Designing a nanobody against RsfS

The target is the ribosomal silencing factor RsfS from Alphaproteobacteria: MTEQKTSIHTNNDLLKILADVVEILHGKKAQDIKVLDLTKKSAFASYLVIATGASTRQVYALYQYIEKYFKEKSIFPHVEGTSASEWVLLFAEDIVIHLFIPDMREFYELDRIWHKGDNLIEFPTTETV

The starting nanobody is: QVQLQESGGGLVQAGGSLRLSCAASGSDFSNSLWGWYRQAPGKQREFVAISTPKIPLIAGSVKGRFTISRDNAKNTVYLQMNSLEPEDTAVYYCNVLDEEPNYWGQGTQVTVSA

Computed backbone of the complex, before any changes:
Amino acid sequence: MTEQKTSIHTNNDLLKILADVVEILHGKKAQDIKVLDLTKKSAFASYLVIATGASTRQVYALYQYIEKYFKEKSIFPHVEGTSASEWVLLFAEDIVIHLFIPDMREFYELDRIWHKGDNLIEFPTTETV
Amino acid sequence: QVQLQESGGGLVQAGGSLRLSCAASGSDFSNSLWGWYRQAPGKQREFVAISTPKIPLIAGSVKGRFTISRDNAKNTVYLQMNSLEPEDTAVYYCNVLDEEPNYWGQGTQVTVSA
């Protein structure tokens, strides 16, 4: 039985964006990258990405790479926190991205709050950088 | 035109293993994103695994049990499914995520009996 193409292509586009964001963060040496699948929850977004930059400068740079990626696809994310860059939020295409310096990430513990059961997407790599 | 052909499904007892294959034709996908998805009766289609040139993504529900690999020379992606459970019963589909339009094959049925 053939499924309709249109019922699944939007999620396919979303997963492509997710994979690209993870690759940008990994390639730009973000630390402790976690991706949480919220599609089976009544949540504000389908996917939650959390990553750490070593400094406010790195957090800002990571933000700029991700924003450039979205803009190249004609996607204009909602962005908060860039002036201090201790915690930057980007929201686009049902993906929420949080970039923290280490102290802010430890303080807010978003990954602990949203990691429920088996919703942590695994991306097996060699040791980070 | 891109064409995708899934194969390797079947009936297997819980705890067993299957290896799914998805062969593509029509282009070189060495730098492409490949996805495996599944749909059980009465449920929404869900992603299972995505292979990228660098970093695969694996759904949490199959963590530690499924692995994705690719053979670029054969333009083929594989899904190795170990420790299968009845909840893994579904039609499994592959897709090249960064190809436009998004093509889907007919899928391959995996049935896991208790």

The site centers on a target helix running through N12, L15, K16, A19 and E23, and on a nearby loop stretch from I121 to P124. The nanobody's CDR2 reaches both, CDR3 lies near the start of the helix, and framework residues Y37, E46 and F47 add contacts. Residues are numbered sequentially along each chain, without an antibody numbering scheme, and belong to the nanobody unless marked as the target's.

All structures and binding changes here are computed, not measured. Each mutant is compared with the parent sequence, the best design up to that point, which stays in place unless a mutant improves on it.

What does E99D do? It shortens an acidic CDR3 residue that has no stable contact with the target.

Prediction: essentially no change. D99 makes no stable contact either, and keeping the charge away from the interface probably leaves little to gain or lose.

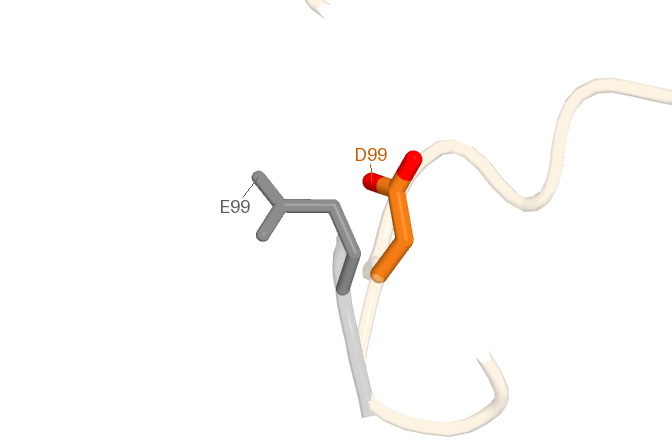
E99D with the old binder overlaid on the new pose, old side chain gray and new orange; target residues, blue in these close-ups, are too distant to appear. Here and below, any dashes link polar atoms that lie close in one sampled model; some don't hold up in repeat predictions, and the text doesn't count them.

How does N102F fare? In CDR3, N102 only grazes target H9 and N12.

Prediction: the mutant underperforms in silico. The model finds no reliable binding pose, so new contacts cannot be read. A rigid aromatic ring may fit poorly at this polar edge.

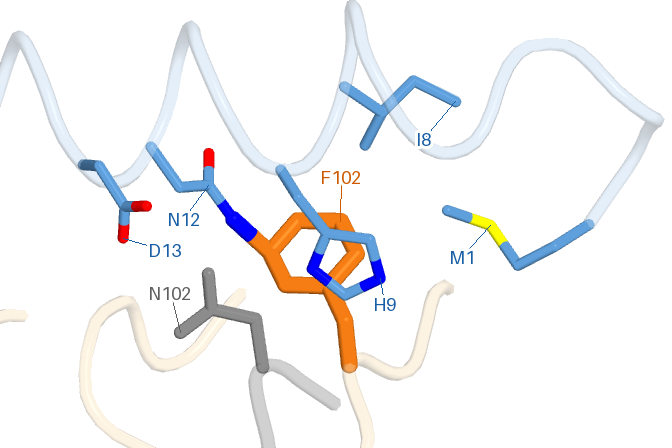
N102F with target H9, N12 and D13.

What happens when L33T, I50V and N102V are combined? L33 in CDR1 rests against target K16, I50 in CDR2 against target L15, and N102 brushes target H9 and N12.

Prediction: a large gain, and this becomes the parent sequence. T33 keeps the contact with target K16, while V50 and V102 only skim target A19 and N12, respectively. I55 and L57 now reach target V22, though N95 loses its hydrogen bond to target N12. Smaller side chains may let CDR2 settle against the helix, but this mutant cannot apportion the credit.

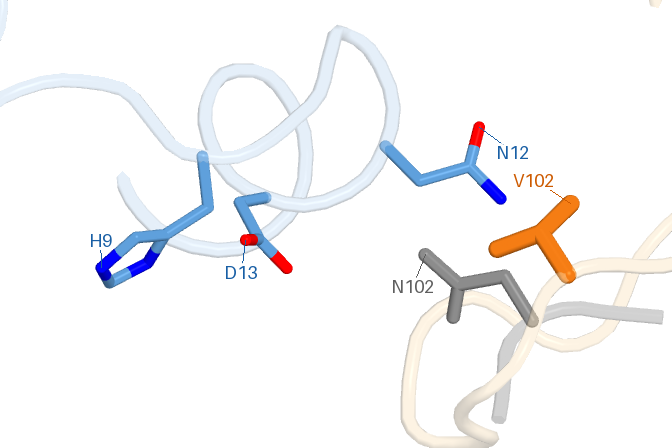
N102V with target H9, N12 and D13.

What is the effect of L97H? L97 in CDR3 lies against target N12, L15 and K16.

Prediction: a loss. H97 retains only target K16. N95 regains its hydrogen bond, but CDR2 loses contacts with target V22, E23 and H26. A flat, polar ring probably covers this part of the helix less well than leucine.

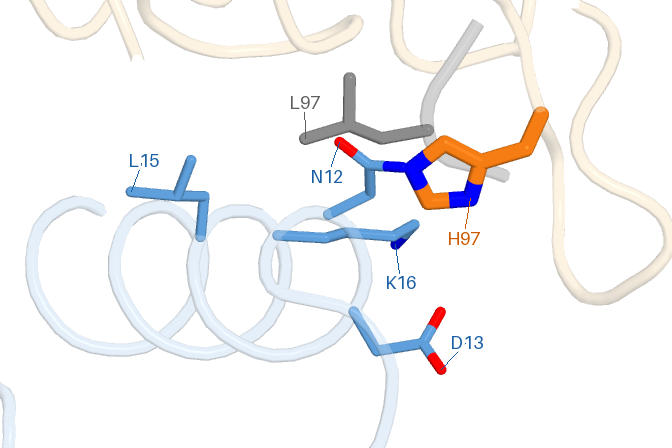
L97H with target N12, D13, L15 and K16.

How do P53V, I55D and L57P act together in CDR2? P53 grazes target E23, I55 contacts target V22, E23 and H26, and L57 sits among target L18, A19, V22 and I121.

Prediction: a large loss, with no dependable pose. Aspartate brings negative charge toward a greasy patch and target E23, while proline constrains the backbone and lacks leucine's reach. Either could be responsible, as could the change at 53.

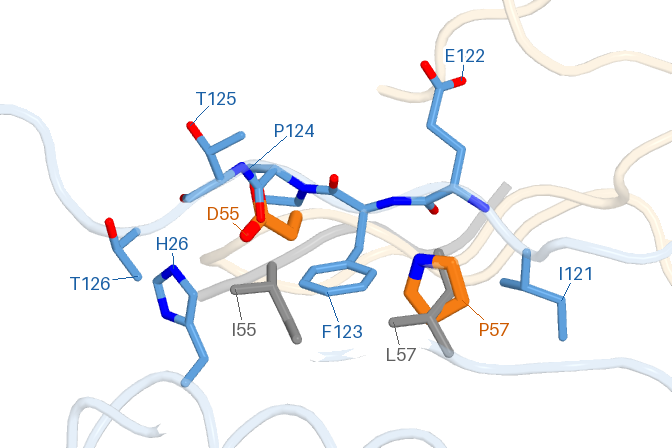
L57P and I55D overlaid on the parent's pose, with target H26 and I121 through T126.

What about I55S, P56L and L97V? I55 leans on target V22, E23 and H26, P56 on target P124, and L97 on target N12, L15 and K16.

Prediction: the mutant badly underperforms in silico, and the model cannot place it with confidence. Shrinking two hydrophobic contacts while reshaping CDR2 is a plausible cause, although the effects cannot be separated.

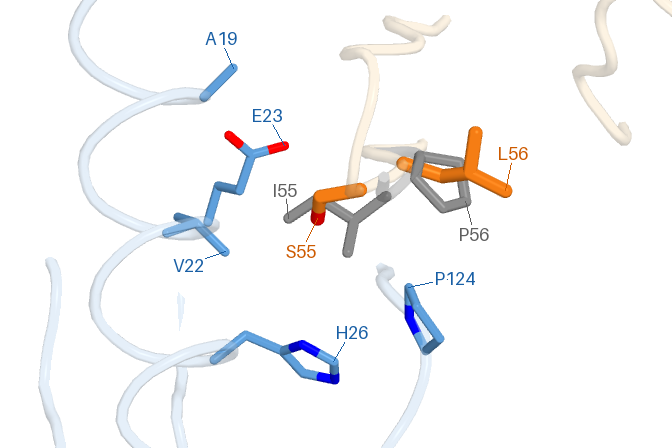
I55S and P56L overlaid on the parent's pose, with target A19, V22, E23, H26 and P124.

What follows from T52S, I58Q and V102I? In CDR2, T52 touches target A19 and hydrogen-bonds to target E23, while I58 forms a backbone hydrogen bond with target E122. V102 skims target N12.

Prediction: a loss. Both hydrogen bonds survive, and I102 rests against target N12. However, S52 no longer touches target A19, I55 leaves target V22, and K63 leaves target E122. Looser packing may be the cost, with no single mutation clearly to blame.

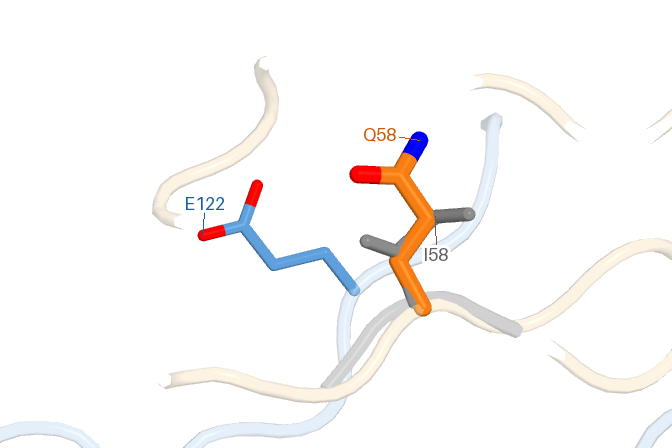
I58Q with target E122.

What does V50I, a return to the starting residue, do? V50 makes only a glancing contact with target A19.

Prediction: about level with the parent sequence. I50 reaches target L15, while L57 loses target L18. Either branched side chain seems to fit, suggesting that I50V was not the main source of the earlier gain.

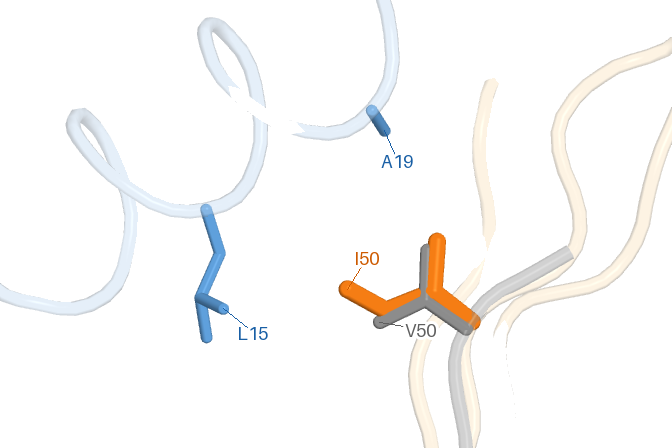
V50I with target L15 and A19.

How does P56G fare? The ring of P56 lies against target P124.

Prediction: a gain, and G56 joins the parent sequence. Its backbone hydrogen-bonds to that of target P124, and T52, K54 and I55 gain backbone-mediated hydrogen bonds to target T126, although T52 releases target E23. Glycine supplies the backbone NH that proline lacks, and its flexibility probably lets CDR2 align with the target's tail.

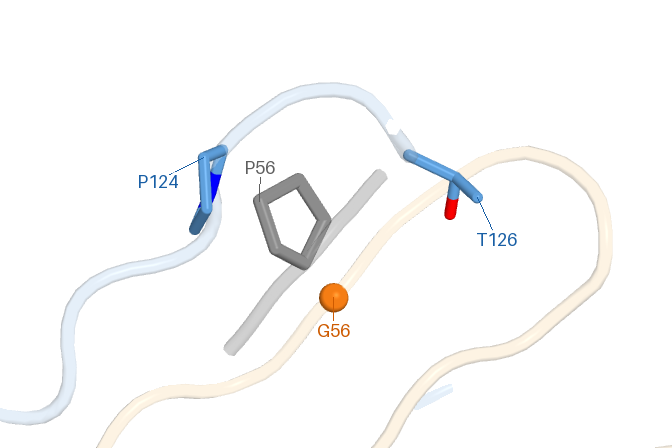
P56G with target P124 and T126.

What happens with T33V? T33 contacts target K16, and the mutation swaps its hydroxyl for a methyl group.

Prediction: the mutant underperforms in silico. V33 still touches target K16, and CDR2 gains a few contacts while I55 loses target F123. The contacts do not explain the result, though a hydroxyl may suit these charged surroundings better.

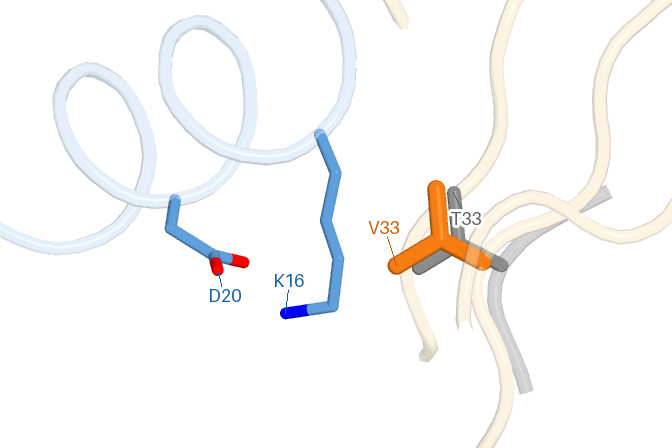
T33V with target K16 and D20.

What does L57Y do? L57 nestles among target L18, A19 and I121.

Prediction: a large loss, leaving no trustworthy pose. This hydrophobic spot between helix and loop probably fits leucine closely, with little room for a long ring and its hydroxyl.

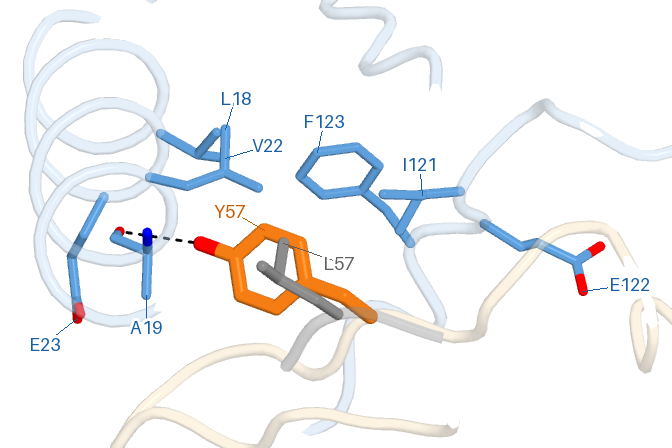
L57Y with target L18, A19, V22, E23 and I121 through F123.

How does the combination of S51G, L57P and I58L perform? S51 in CDR2 brushes target T126, and L57 contacts target L18, A19 and I121. I58 bonds to the backbone of target E122 and rests on target P124.

Prediction: it falls far below the parent sequence in silico, again without a reliable pose. Proline at 57 could both remove packing and distort the neighboring backbone bonds, but it is never tested alone.

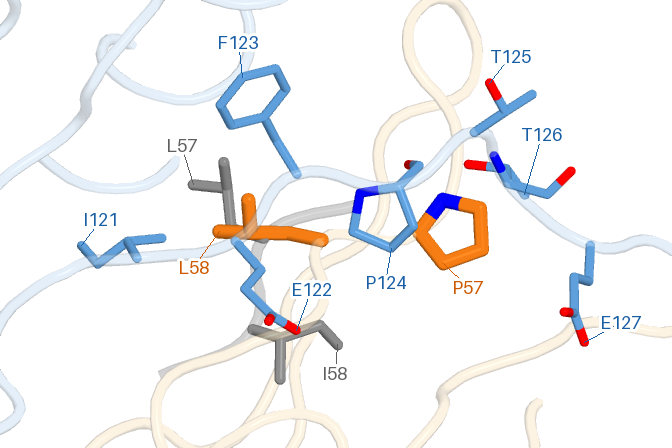
L57P and I58L overlaid on the parent's pose, with target I121 through E127.

What is the effect of E100T? E100 in CDR3 sits near two like charges, target E3 and D13.

Prediction: no appreciable change. T100 has no lasting target contact. Removing the charge might be expected to help, but repulsion at this edge is probably weak and screened by water.

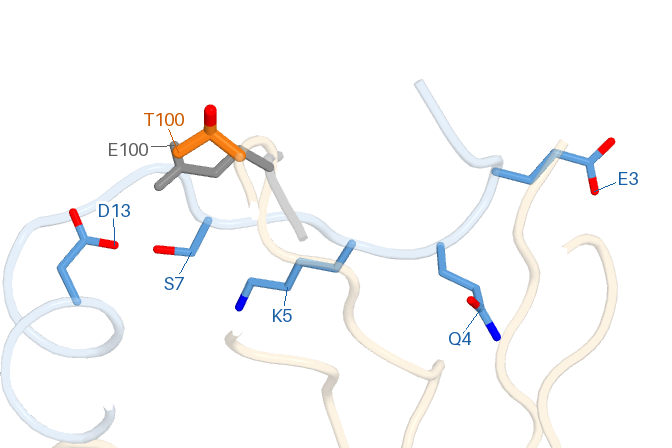
E100T with target E3, Q4, K5, S7 and D13.

What does V102R bring? V102 has only a light contact with target N12.

Prediction: the mutant matches the parent sequence in silico. R102 forms a salt bridge with target D13, but exposed charge pairs often gain little over their interactions with water, which may be the case here.

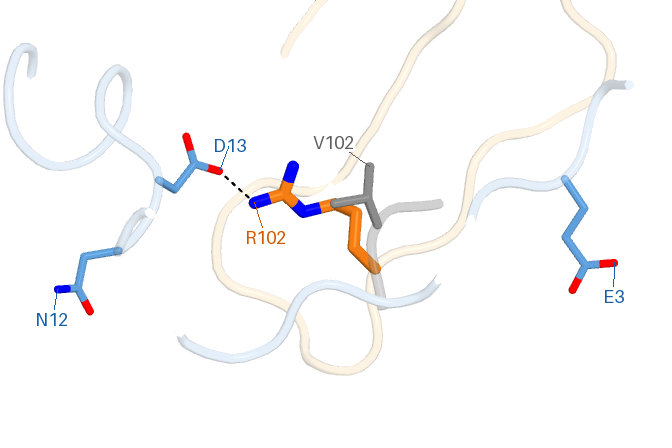
V102R with target E3, N12 and D13.

How does P101T fare? P101 in CDR3 has no stable contact with the target.

Prediction: a gain, and T101 is carried into the parent sequence. It makes no stable contact either. Elsewhere, I55 gains target A19, L57 gains target L15 and I58 packs against target E122, while I55 loses target H26 and L97 loses target N12. The effect looks indirect, perhaps because a freer CDR3 lets the nanobody reseat.

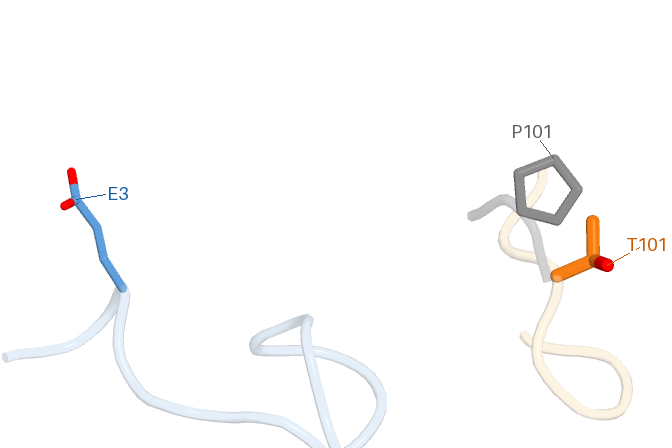
P101T with target E3.

What happens with G56E? G56 pairs with target P124 through a backbone hydrogen bond.

Prediction: a large loss, and the model settles on no convincing pose. Glutamate also has a backbone NH, so that group alone is not enough. The position probably needs glycine's small size or flexibility, and the added charge may also hurt.

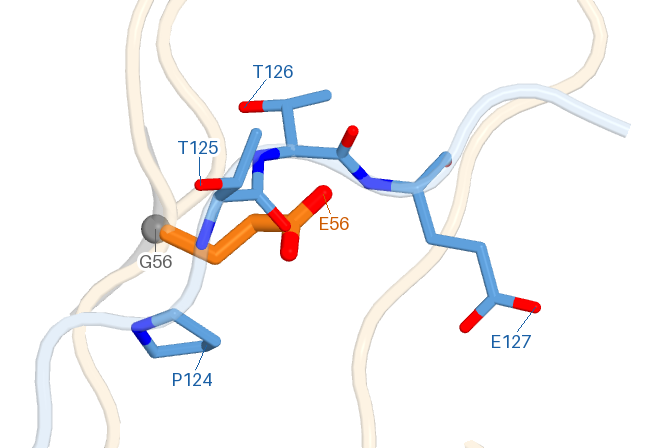
G56E overlaid on the parent's pose, with target P124 through E127.

What does S51Y do? S51 lies just within reach of target T126.

Prediction: the mutant underperforms in silico by a wide margin. Y51 finds no stable target contact, framework residues S69 and R70 lose their packing on target E127 and T126, and L57 loses target L15. The bulky ring may displace the target's tail.

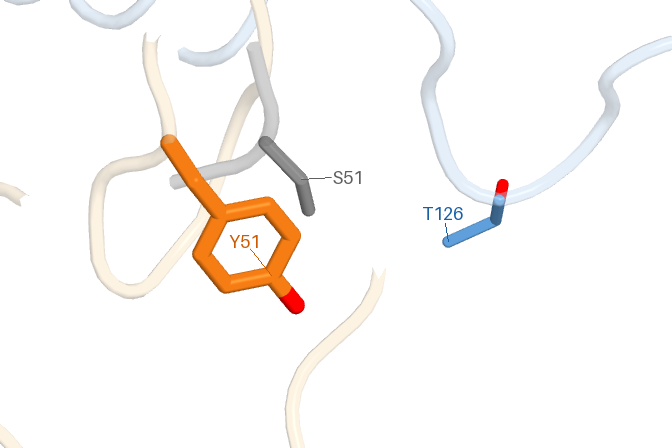
S51Y with target T126.

What about V102N, which restores the starting residue? V102 now rests against target N12.

Prediction: effectively unchanged. N102 hydrogen-bonds to target D13, apparently an even trade for the packing. Together with the neutral V50I result, this points to L33T as the likeliest source of the early gain, although it is never tested alone.

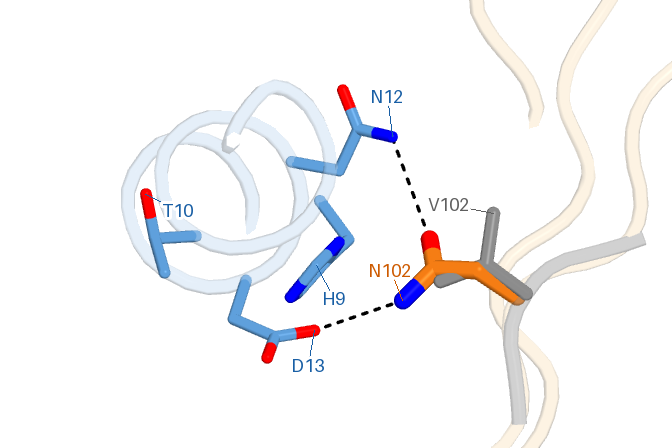
V102N with target H9, T10, N12 and D13.

The best design carries L33T, I50V, P56G, P101T and N102V. It far outperforms the starting nanobody in silico and has a confidently modelled interface: QVQLQESGGGLVQAGGSLRLSCAASGSDFSNSTWGWYRQAPGKQREFVAVSTPKIGLIAGSVKGRFTISRDNAKNTVYLQMNSLEPEDTAVYYCNVLDEETVYWGQGTQVTVSA

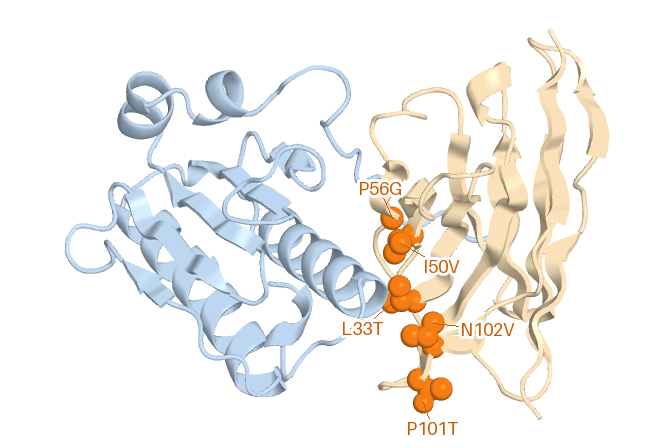
The final complex, with the target pale blue, the nanobody pale orange and side chains that differ from the start as orange spheres.

Against this target, the predictions favor hydrophobic packing on the helix combined with backbone pairing along the tail. L57 covers target L15, L18, A19 and I121, supported by F47 and I55, while leucine at 97 is preferred over histidine beside target K16. Glycine at 56 and a small residue at 51 suit the pairing of CDR2 with target E122, P124 and T126, which R70 extends to target E127 and V129. Y37 and N95 hydrogen-bond to target N12, and E46 forms a salt bridge with target K40, though these three are never varied.

The predictions also favor threonine over valine at 33 and over proline at 101. Position 50 accepts valine or isoleucine, and the changes tried at 99 and 100, like a new salt bridge from 102, bring no computed benefit. They argue against aromatic rings at 51, 57 and 102, against glutamate at 56 and, less directly, against proline at 57 or small polar residues at 55.